Editing a nanobody against a peptidase S26 domain-containing protein

The target is a peptidase S26 domain-containing protein from Candidatus Woykebacteria, possibly a single domain of it.

Target sequence: MLPIKRFVVKGHSMEPLIKEGQGVLINRLAYLFSQPKVSDIVALNAPNIPSKLLLKRVEKVLKNNKYIVVGINKVDSTDSRKFGWVSSKDILGKIWLKY

Starting nanobody, numbered sequentially along the chain: QVQLQESGGGSVQPGGSLTLSCAASGYTVRSIFQGWFRQAPGKENEGVAAINFINGRTTYADSVKGRFTISRDNAKDTVYLRMNSLKPEDTAIYYCASVYIDRSSDDIEAYWGQGTQVTVSS

Computed backbone of the complex, before any changes:
Amino acid sequence: MLPIKRFVVKGHSMEPLIKEGQGVLINRLAYLFSQPKVSDIVALNAPNIPSKLLLKRVEKVLKNNKYIVVGINKVDSTDSRKFGWVSSKDILGKIWLKY
Amino acid sequence: QVQLQESGGGSVQPGGSLTLSCAASGYTVRSIFQGWFRQAPGKENEGVAAINFINGRTTYADSVKGRFTISRDNAKDTVYLRMNSLKPEDTAIYYCASVYIDRSSDDIEAYWGQGTQVTVSS
């Protein structure tokens, strides 16, 4: 069983790859038996706003299942440069499709 | 009520080919996307191929580009995954998934089958 999550992108942090208003489908089972890798695009809960979902790219894998995530549009992205590392618990899944 | 049934899995030698099929049955809301995922022990659950039913566009994971082809037979509501040049790392359970996105709401309906095993070994 493969749970898929949809959400519509708000903000500009993944431009030009993913634009505001585009829908994305997230594979929530991607990391069931593996860990995120550098360059993966992931959906995550914002550490500073528990109900807010973000899309970011994994820039660095740290020890103890922690990650540095950064938006592709670095000048208009709130990411690990502001809130620090995120943990595996914050990561919901990996992008599958945009539309 | 939608049921997806995968078929076509099996064992082949490296370099071999298989074609997987995914047939839909039951009361069906027309899908917007259909695709294939694979899961092997200790590995990422990977979306390997997808087709958009509105515009016919296909998408592939980098790990399978040039070797796998997804296609659809509109008359039979069947989606195929033709897999060529198979490698041991393609060994996995392959699942068909179908996704409908309701444009009048933000709701999504996703359906998937029980999976079919593909084994590539010498």
């Amino acid at each position: 069983m493969l749970p898929i999550k949809r959400f519509v992108v708000k903000g500009h942090s993944m431009e030009p790859l993913i634009k505001e208003g585009q829908g994305v489908l997230i594979n929530r089972l991607a990391y069931l038996f593996s860990q995120p890798k550098v360059s993966d695009i992931v959906a995550l809960n914002a550490p500073n706003i528990p109900s807010k979902l973000l899309l970011k790219r994994v820039e660095k894998v740290l020890k103890n299942n922690k990650y540095i995530v950064v938006g592709i549009n670095k000048v208009d992205s709130t990411d690990s440069r502001k809130f620090g590392w995120v943990s595996s618990k914050d990561i919901l899944g990996k992008i599958w499709l945009k539309y | 009520q939608v049921q997806l049934q995968e078929s076509g899995g099996g064992s082949v030698q490296p370099g071999g080919s298989l074609t997987l099929s995914c047939a839909a049955s039951g009361y069906t809301v027309r899908s917007i996307f259909q695709g294939w995922f694979r899961q092997a022990p200790g590995k990422e659950n990977e979306g390997v191929a997808a087709i958009n039913f509105i515009n016919g566009r296909t998408t592939y994971a980098d790990s399978v580009k040039g070797r796998f082809t997804i296609s659809r037979d509109n008359a039979k509501d069947t989606v195929y995954l033709r897999m060529n040049s198979l490698k041991p790392e393609d060994t996995a359970i392959y699942y068909c998934a179908s996704v409908y996105i309701d444009r009048s709401s933000d709701d999504i309906e996703a359906y998937w089958g029980q999976g079919t095993q593909v084994t590539v070994s010498s």

All structures and binding effects described here are computed, and confirming them would take experiments.

1. What does F33Y do to the starting design? Predicted affinity decreases sharply. The binder's F33, in CDR1, rests against the target's L25, L97 and Y99, whereas the tyrosine variant has no reliably modelled binding position. Tyrosine adds only a hydroxyl, which suggests that this largely hydrophobic patch lacks either room or a partner for a polar group. The starting design remains the best design so far.

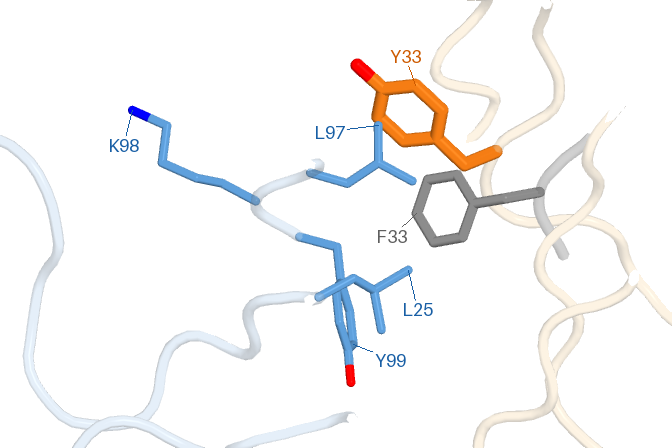
F33Y is shown beside target L25, L97, K98 and Y99, with the old side chain gray, the new one orange and the target's residues blue. Throughout, dashed lines are the polar contacts of just the one model drawn; the description keeps to bonds found in a majority of the models.

2. How do F33W, T59I and I108S fare together? They bring a large decrease in predicted affinity and are dropped. Originally, the binder's T59 in CDR2 touches target L97, and its I108 in CDR3 lies against target R6. The variant cannot be placed on the target with confidence. Tryptophan may be too bulky at 33, and serine gives up nonpolar surface at 108, but no single edit can be blamed.

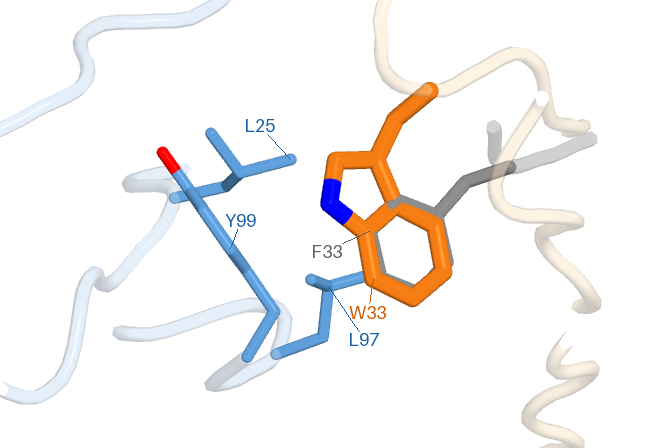
F33W is shown with target L25, L97 and Y99.

3. What happens when F33Y is combined with R57Q and I101Y? Predicted affinity decreases steeply, and the edits are set aside. The binder's R57, in CDR2, has no consistent contact to lose, while its I101, in CDR3, sits against target R6 and Y99. The new complex is too uncertain to interpret. F33Y alone has a similar effect, so little can be learned about the other two edits.

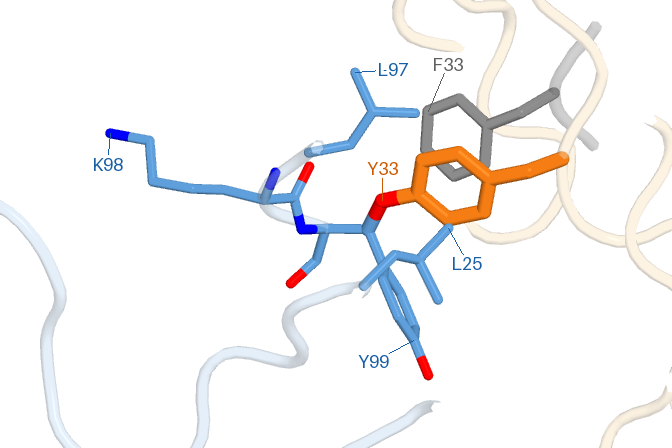
F33Y appears next to target L25, L97, K98 and Y99.

4. What is the effect of D106H? The decrease in predicted affinity is large, so aspartate stays. In CDR3, the binder's D106 forms a salt bridge with target R6. With histidine, no dependable binding arrangement emerges. Histidine is bulkier and has no negative charge, so the loss of that pairing is a plausible cause.

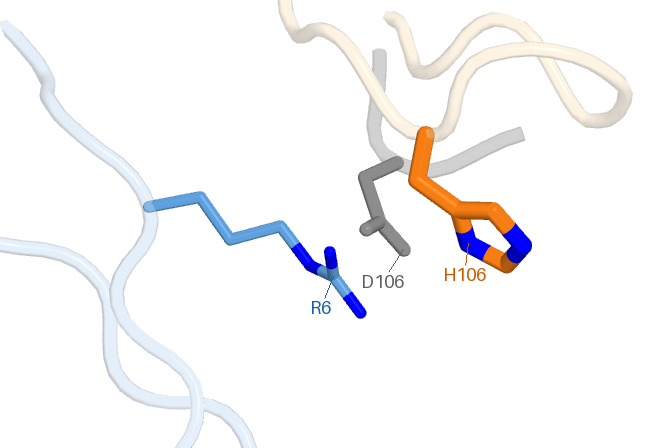
D106H is shown with target R6.

5. How does the design respond to D107P? Predicted affinity decreases, and the edit is not kept. The binder's D107, in CDR3, makes no lasting contact with the target, yet the proline variant has no well-defined place on it. The contacts do not explain this. Proline restricts the backbone and may disturb the loop that presents binder residues 106 and 108 to target R6.

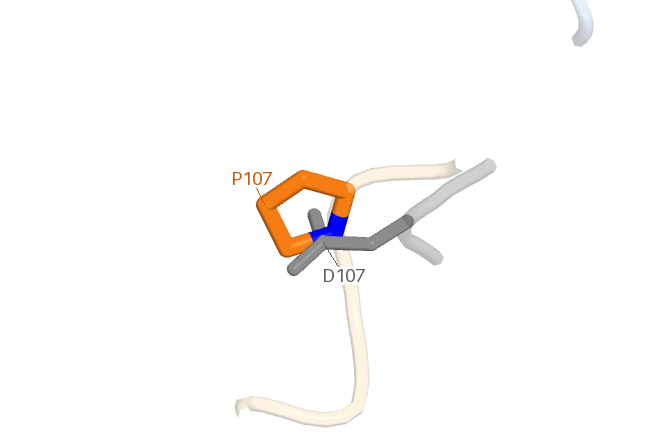
D107P is shown with no target residue near enough to be drawn.

6. What comes of V99F? Predicted affinity decreases greatly, and valine is retained. The binder's V99, in CDR3, only grazes target L25 and W96, and the phenylalanine variant yields no trustworthy complex. A ring could suit these hydrophobic neighbours chemically, so the likelier difficulty is size: a light contact need not mean there is space to fill.

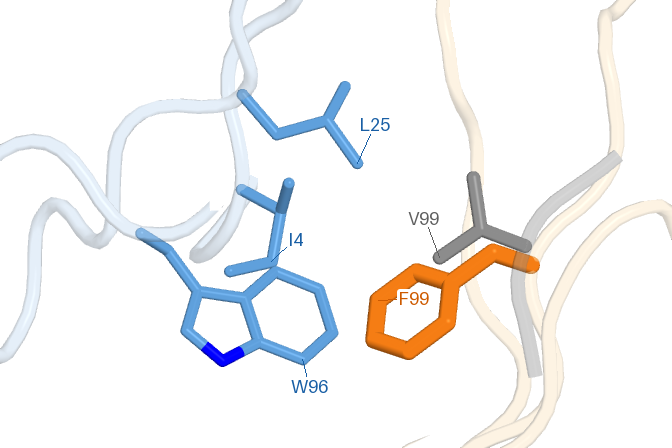
V99F is shown among target I4, L25 and W96.

7. What do F33Y, R57Y and D106F do as a group? A sharp decrease in predicted affinity follows, and none is carried forward. The edits alter the binder ring that meets target L25, L97 and Y99, and remove the acid that pairs with target R6. Binder position 57 has no regular partner beforehand. The variant's position on the target is unresolved, and F33Y could account for the outcome unaided.

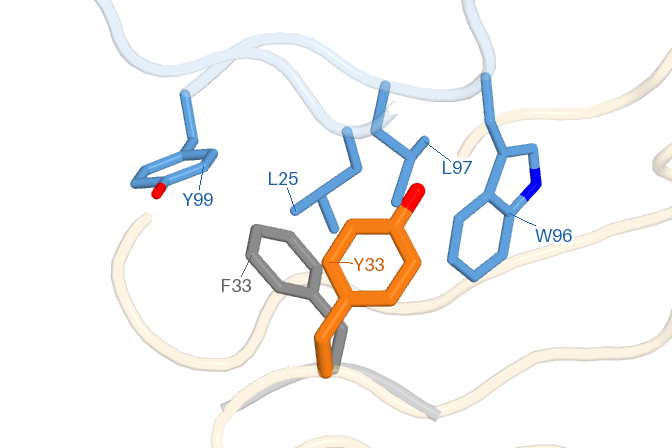
F33Y is shown with target L25, W96, L97 and Y99, with the variant overlaid on the earlier design's pose.

8. Where do R57N, I101F and D106Q lead? Predicted affinity again decreases by a wide margin, leaving the starting design in place. Binder F33 is intact this time, but a ring replaces the isoleucine beside target R6 and Y99, and neutral glutamine cannot reproduce the salt bridge to R6. No convincing complex is modelled. Crowding or the lost charge could be responsible, and the role of R57N is unknown.

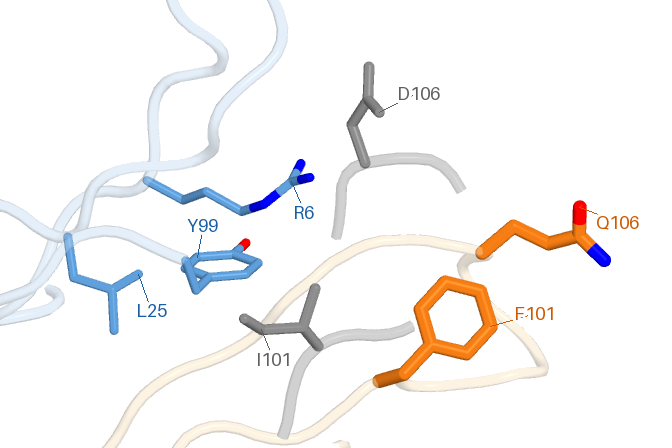
I101F and D106Q are shown near target R6, L25 and Y99.

9. What results from T59Y, I101V and I108V? Predicted affinity increases, and the variant with all three edits becomes the best design so far. The binder's Y59 meets target L97 as threonine did, but with a broad ring suited to covering a leucine. Binder V101 keeps target R6 and lets go of Y99, while binder V108 keeps R6 and adds target I4. Binder A50 also loses its contact with target L97. The shorter valines may let CDR3 settle more comfortably while staying nonpolar, but the credit belongs to the set.

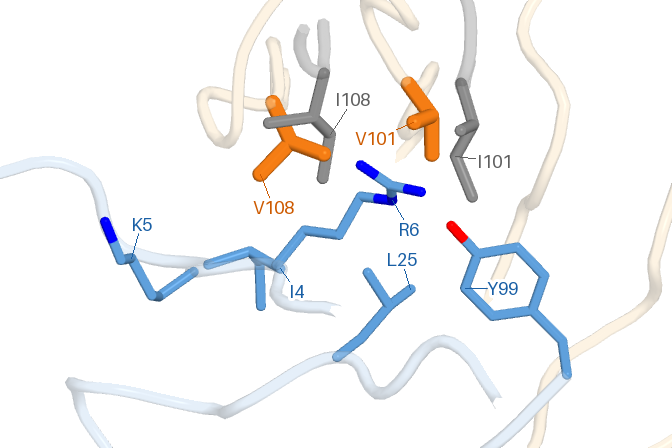
I108V and I101V are shown with target I4, K5, R6, L25 and Y99.

10. How does this new design take G35I, A50I and V108E? Predicted affinity decreases heavily, and the edits are discarded. The binder's G35 in CDR1 brushes target W96, its A50 in CDR2 rests on that same ring, and its V108 lies against target I4 and R6. The variant has no credible placement. Two isoleucines may crowd W96, and glutamate, though opposite in charge to R6, may suit I4 poorly. These possibilities cannot be separated.

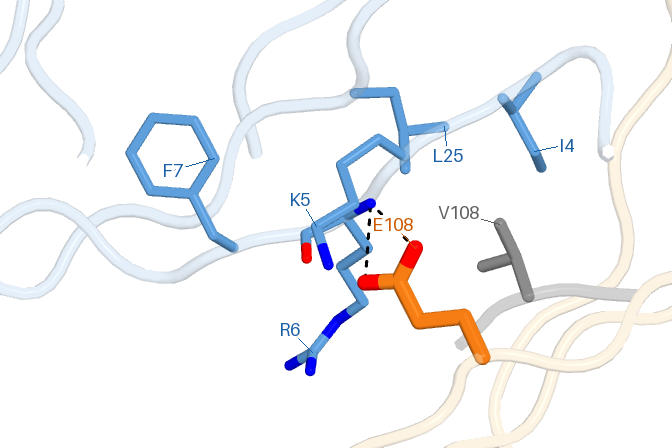
V108E is shown with target I4, K5, R6, F7 and L25.

11. What does D107P do on the best design so far? Predicted affinity decreases, as in step 5, so D107 stays. Here the binder's aspartate touches target L2, and proline does not maintain that contact. Target I4 also loses binder V108 and gains binder A110. This rearrangement fits the idea that proline reshapes CDR3 unfavorably in both designs.

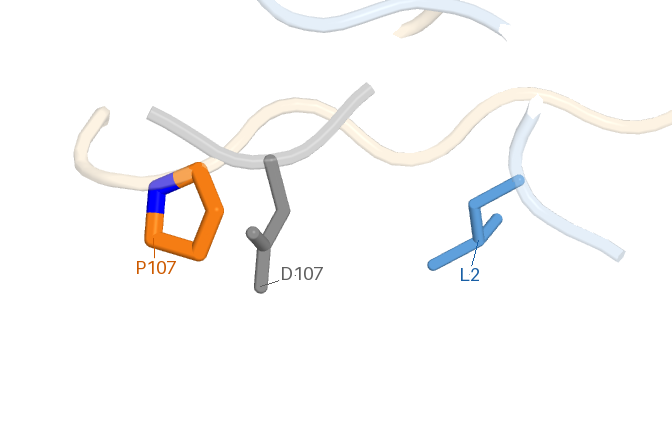
D107P is shown beside target L2.

12. What is the outcome of S105G, D107N and V108L, all in CDR3? There is a large decrease in predicted affinity, and the set is dropped. Binder G105 forms a backbone hydrogen bond to target R6, which serine only skimmed. Binder N107 trades contact with target L2 for a hydrogen bond to target K5, and binder L108 reaches target L25 as well as I4 and R6. These added contacts do not explain the decrease. Extra flexibility from glycine, the lost negative charge or leucine's bulk might outweigh them.

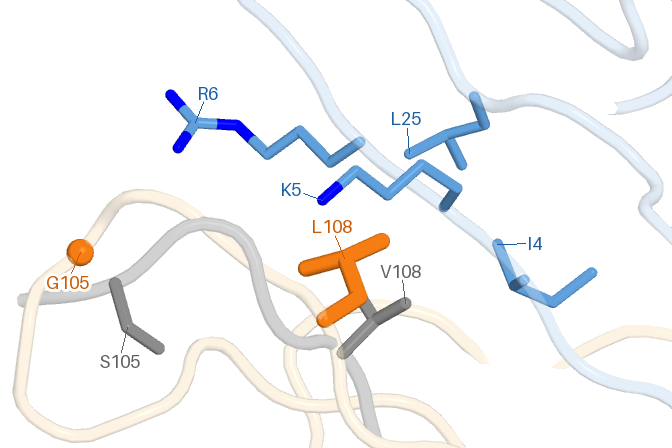
V108L and S105G are shown with target I4, K5, R6 and L25.

13. What does D106G change? Predicted affinity decreases, and the edit is not adopted. In the best design so far, the binder's D106 and target R6 share a hydrogen bond between their backbones, whereas glycine makes only faint contact with R6. Glycine has the backbone atoms for that bond, so aspartate probably helps by steadying the loop or by offering a negative charge near the arginine.

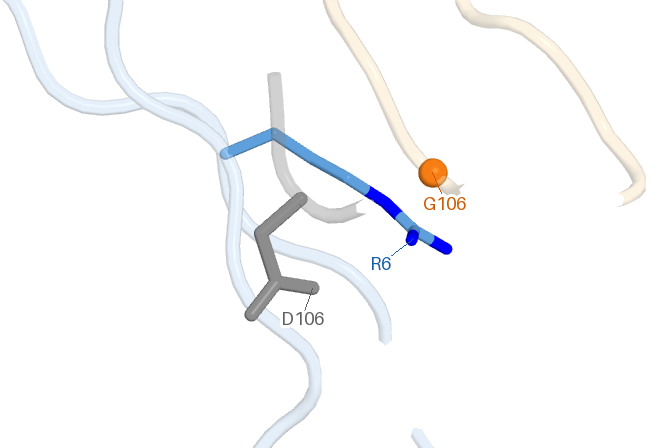
D106G is shown with target R6, with the old binder overlaid on the new pose.

14. How do A50V, Y59G and V108I perform? Predicted affinity decreases steeply, and the best design so far is unchanged. The edits enlarge the binder's side chain at target W96, remove the ring covering target L97, and restore the original isoleucine by target I4 and R6. The resulting complex is uncertain. Since the starting design accommodates I108, the other two edits are likelier causes, though neither is tested alone.

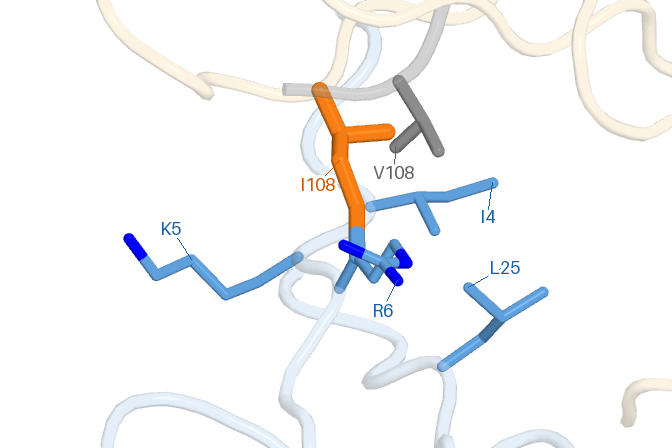
V108I is shown with target I4, K5, R6 and L25.

15. What follows from V101T, S105K and D106S? A decrease in predicted affinity, so all three are left behind. Binder T101 only grazes target R6, where valine sat firmly, and binder K105 touches it as lightly as serine did. Binder S106 loses the backbone hydrogen bond to R6, while binder A110 picks up target I4. Adding a positive charge and removing a negative one probably makes the loop a poorer partner for arginine.

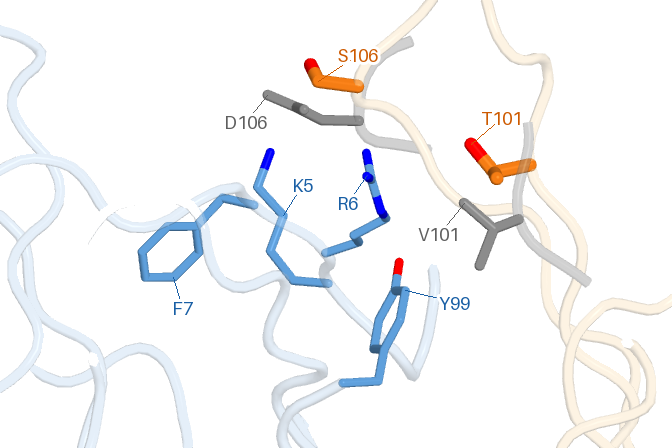
D106S and V101T are shown with target K5, R6, F7 and Y99.

16. What does A50L do by itself? Predicted affinity decreases sharply, and alanine is kept. The binder's A50 sets a single methyl group against target W96, and with leucine the nanobody cannot be reliably positioned. This isolated edit suggests a tight space, consistent with the isoleucine and valine variants in steps 10 and 14.

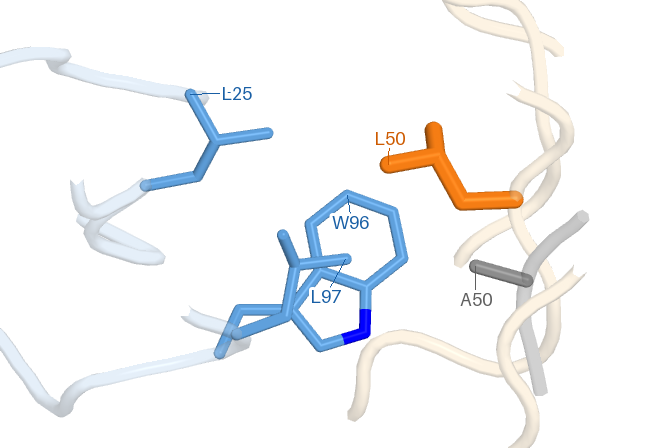
A50L is shown with target L25, W96 and L97.

17. How does F33D affect the design? Predicted affinity shows a large decrease, so phenylalanine stays. The binder loses the ring that lies against target L25, L97 and Y99, and no firm binding position is found. A short, charged side chain would cover little of this patch and be costly to bury. Together with the tyrosine and tryptophan variants, this suggests that both shape and nonpolar character matter.

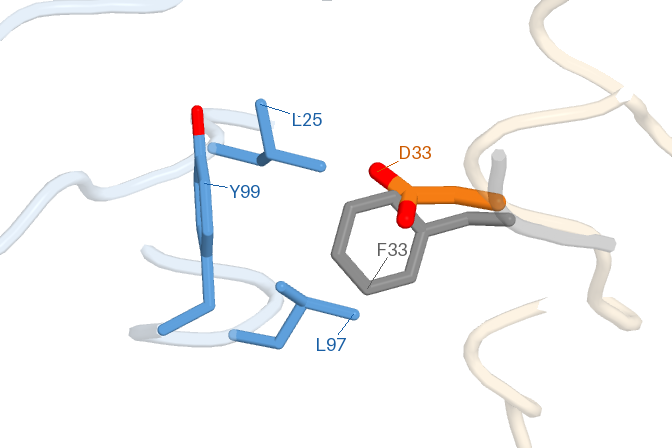
F33D is shown with target L25, L97 and Y99, with the variant overlaid on the earlier design's pose.

18. What difference does A110S make? Predicted affinity increases greatly, and this variant becomes the best design so far. The binder's A110, in CDR3, rests on target P3, while serine touches P3 and I4 only lightly. Binder framework residue W112 gains contact with target I4, and binder V101 loses contact with target R6. Serine itself shows no new bond to the target, so the benefit may be indirect, perhaps a shift in the loop that brings the tryptophan onto the hydrophobic I4.

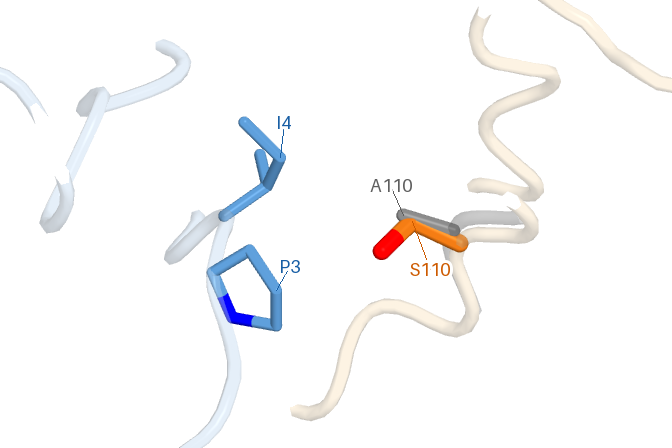
A110S is shown beside target P3 and I4.

19. What do F33Y, A50G and R103K do to this design? Predicted affinity decreases markedly, a large drop, and the edits are not kept. They add a hydroxyl by target L25, L97 and Y99 and remove the methyl that meets target W96. Binder R103, in CDR3, lies near the like-charged target R6, and lysine keeps that positive charge. No reliable complex is obtained. F33Y may be enough to explain this, so the other edits cannot be judged separately.

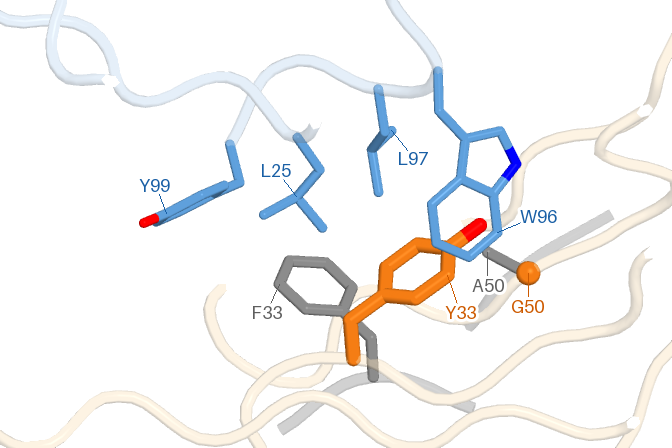
F33Y and A50G are shown with target L25, W96, L97 and Y99.

The best design overall comes from step 18 and carries T59Y, I101V, I108V and A110S. Its predicted affinity is far higher than the starting design's, and its interface is modelled with moderate confidence.

Final nanobody: QVQLQESGGGSVQPGGSLTLSCAASGYTVRSIFQGWFRQAPGKENEGVAAINFINGRTYYADSVKGRFTISRDNAKDTVYLRMNSLKPEDTAIYYCASVYVDRSSDDVESYWGQGTQVTVSS

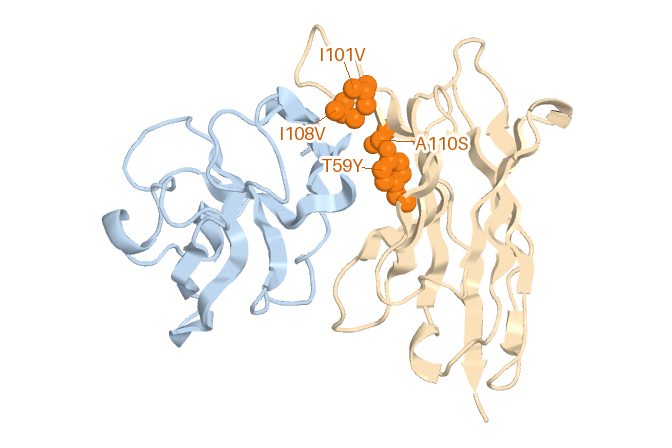
The whole final complex is shown with the target pale blue, the binder pale orange and the side chains that differ from the start as orange spheres.

What does this target want from a binder? The predictions favor closely fitted, nonpolar side chains over its strand residues L25, W96, L97 and Y99. On the binder, that means phenylalanine at 33, alanine at 50 and valine at 99. Tyrosine at 59 and valines at 101 and 108 are favored as a set, ending up against target L97, L25, and I4 and R6, respectively. In CDR3, the predictions also favor aspartate at 106 to pair with target R6, and serine at 110, the only edit that raises predicted affinity on its own.

The binder's framework carries much of the remaining interface, although no step tests it. Its F37 meets target I4, N27 and W96, and its W112 covers target P3, I4 and L29. Binder Q39 touches the target's own F33, binder E44 forms a salt bridge with target K94, and binder N45 hydrogen-bonds to target N27 and A30.

On the binder, the predictions argue against added polarity at 33, larger side chains at 50 or 99, replacing the aspartate at 106, and proline at 107. They also show that a design can gain contacts and still lose predicted affinity.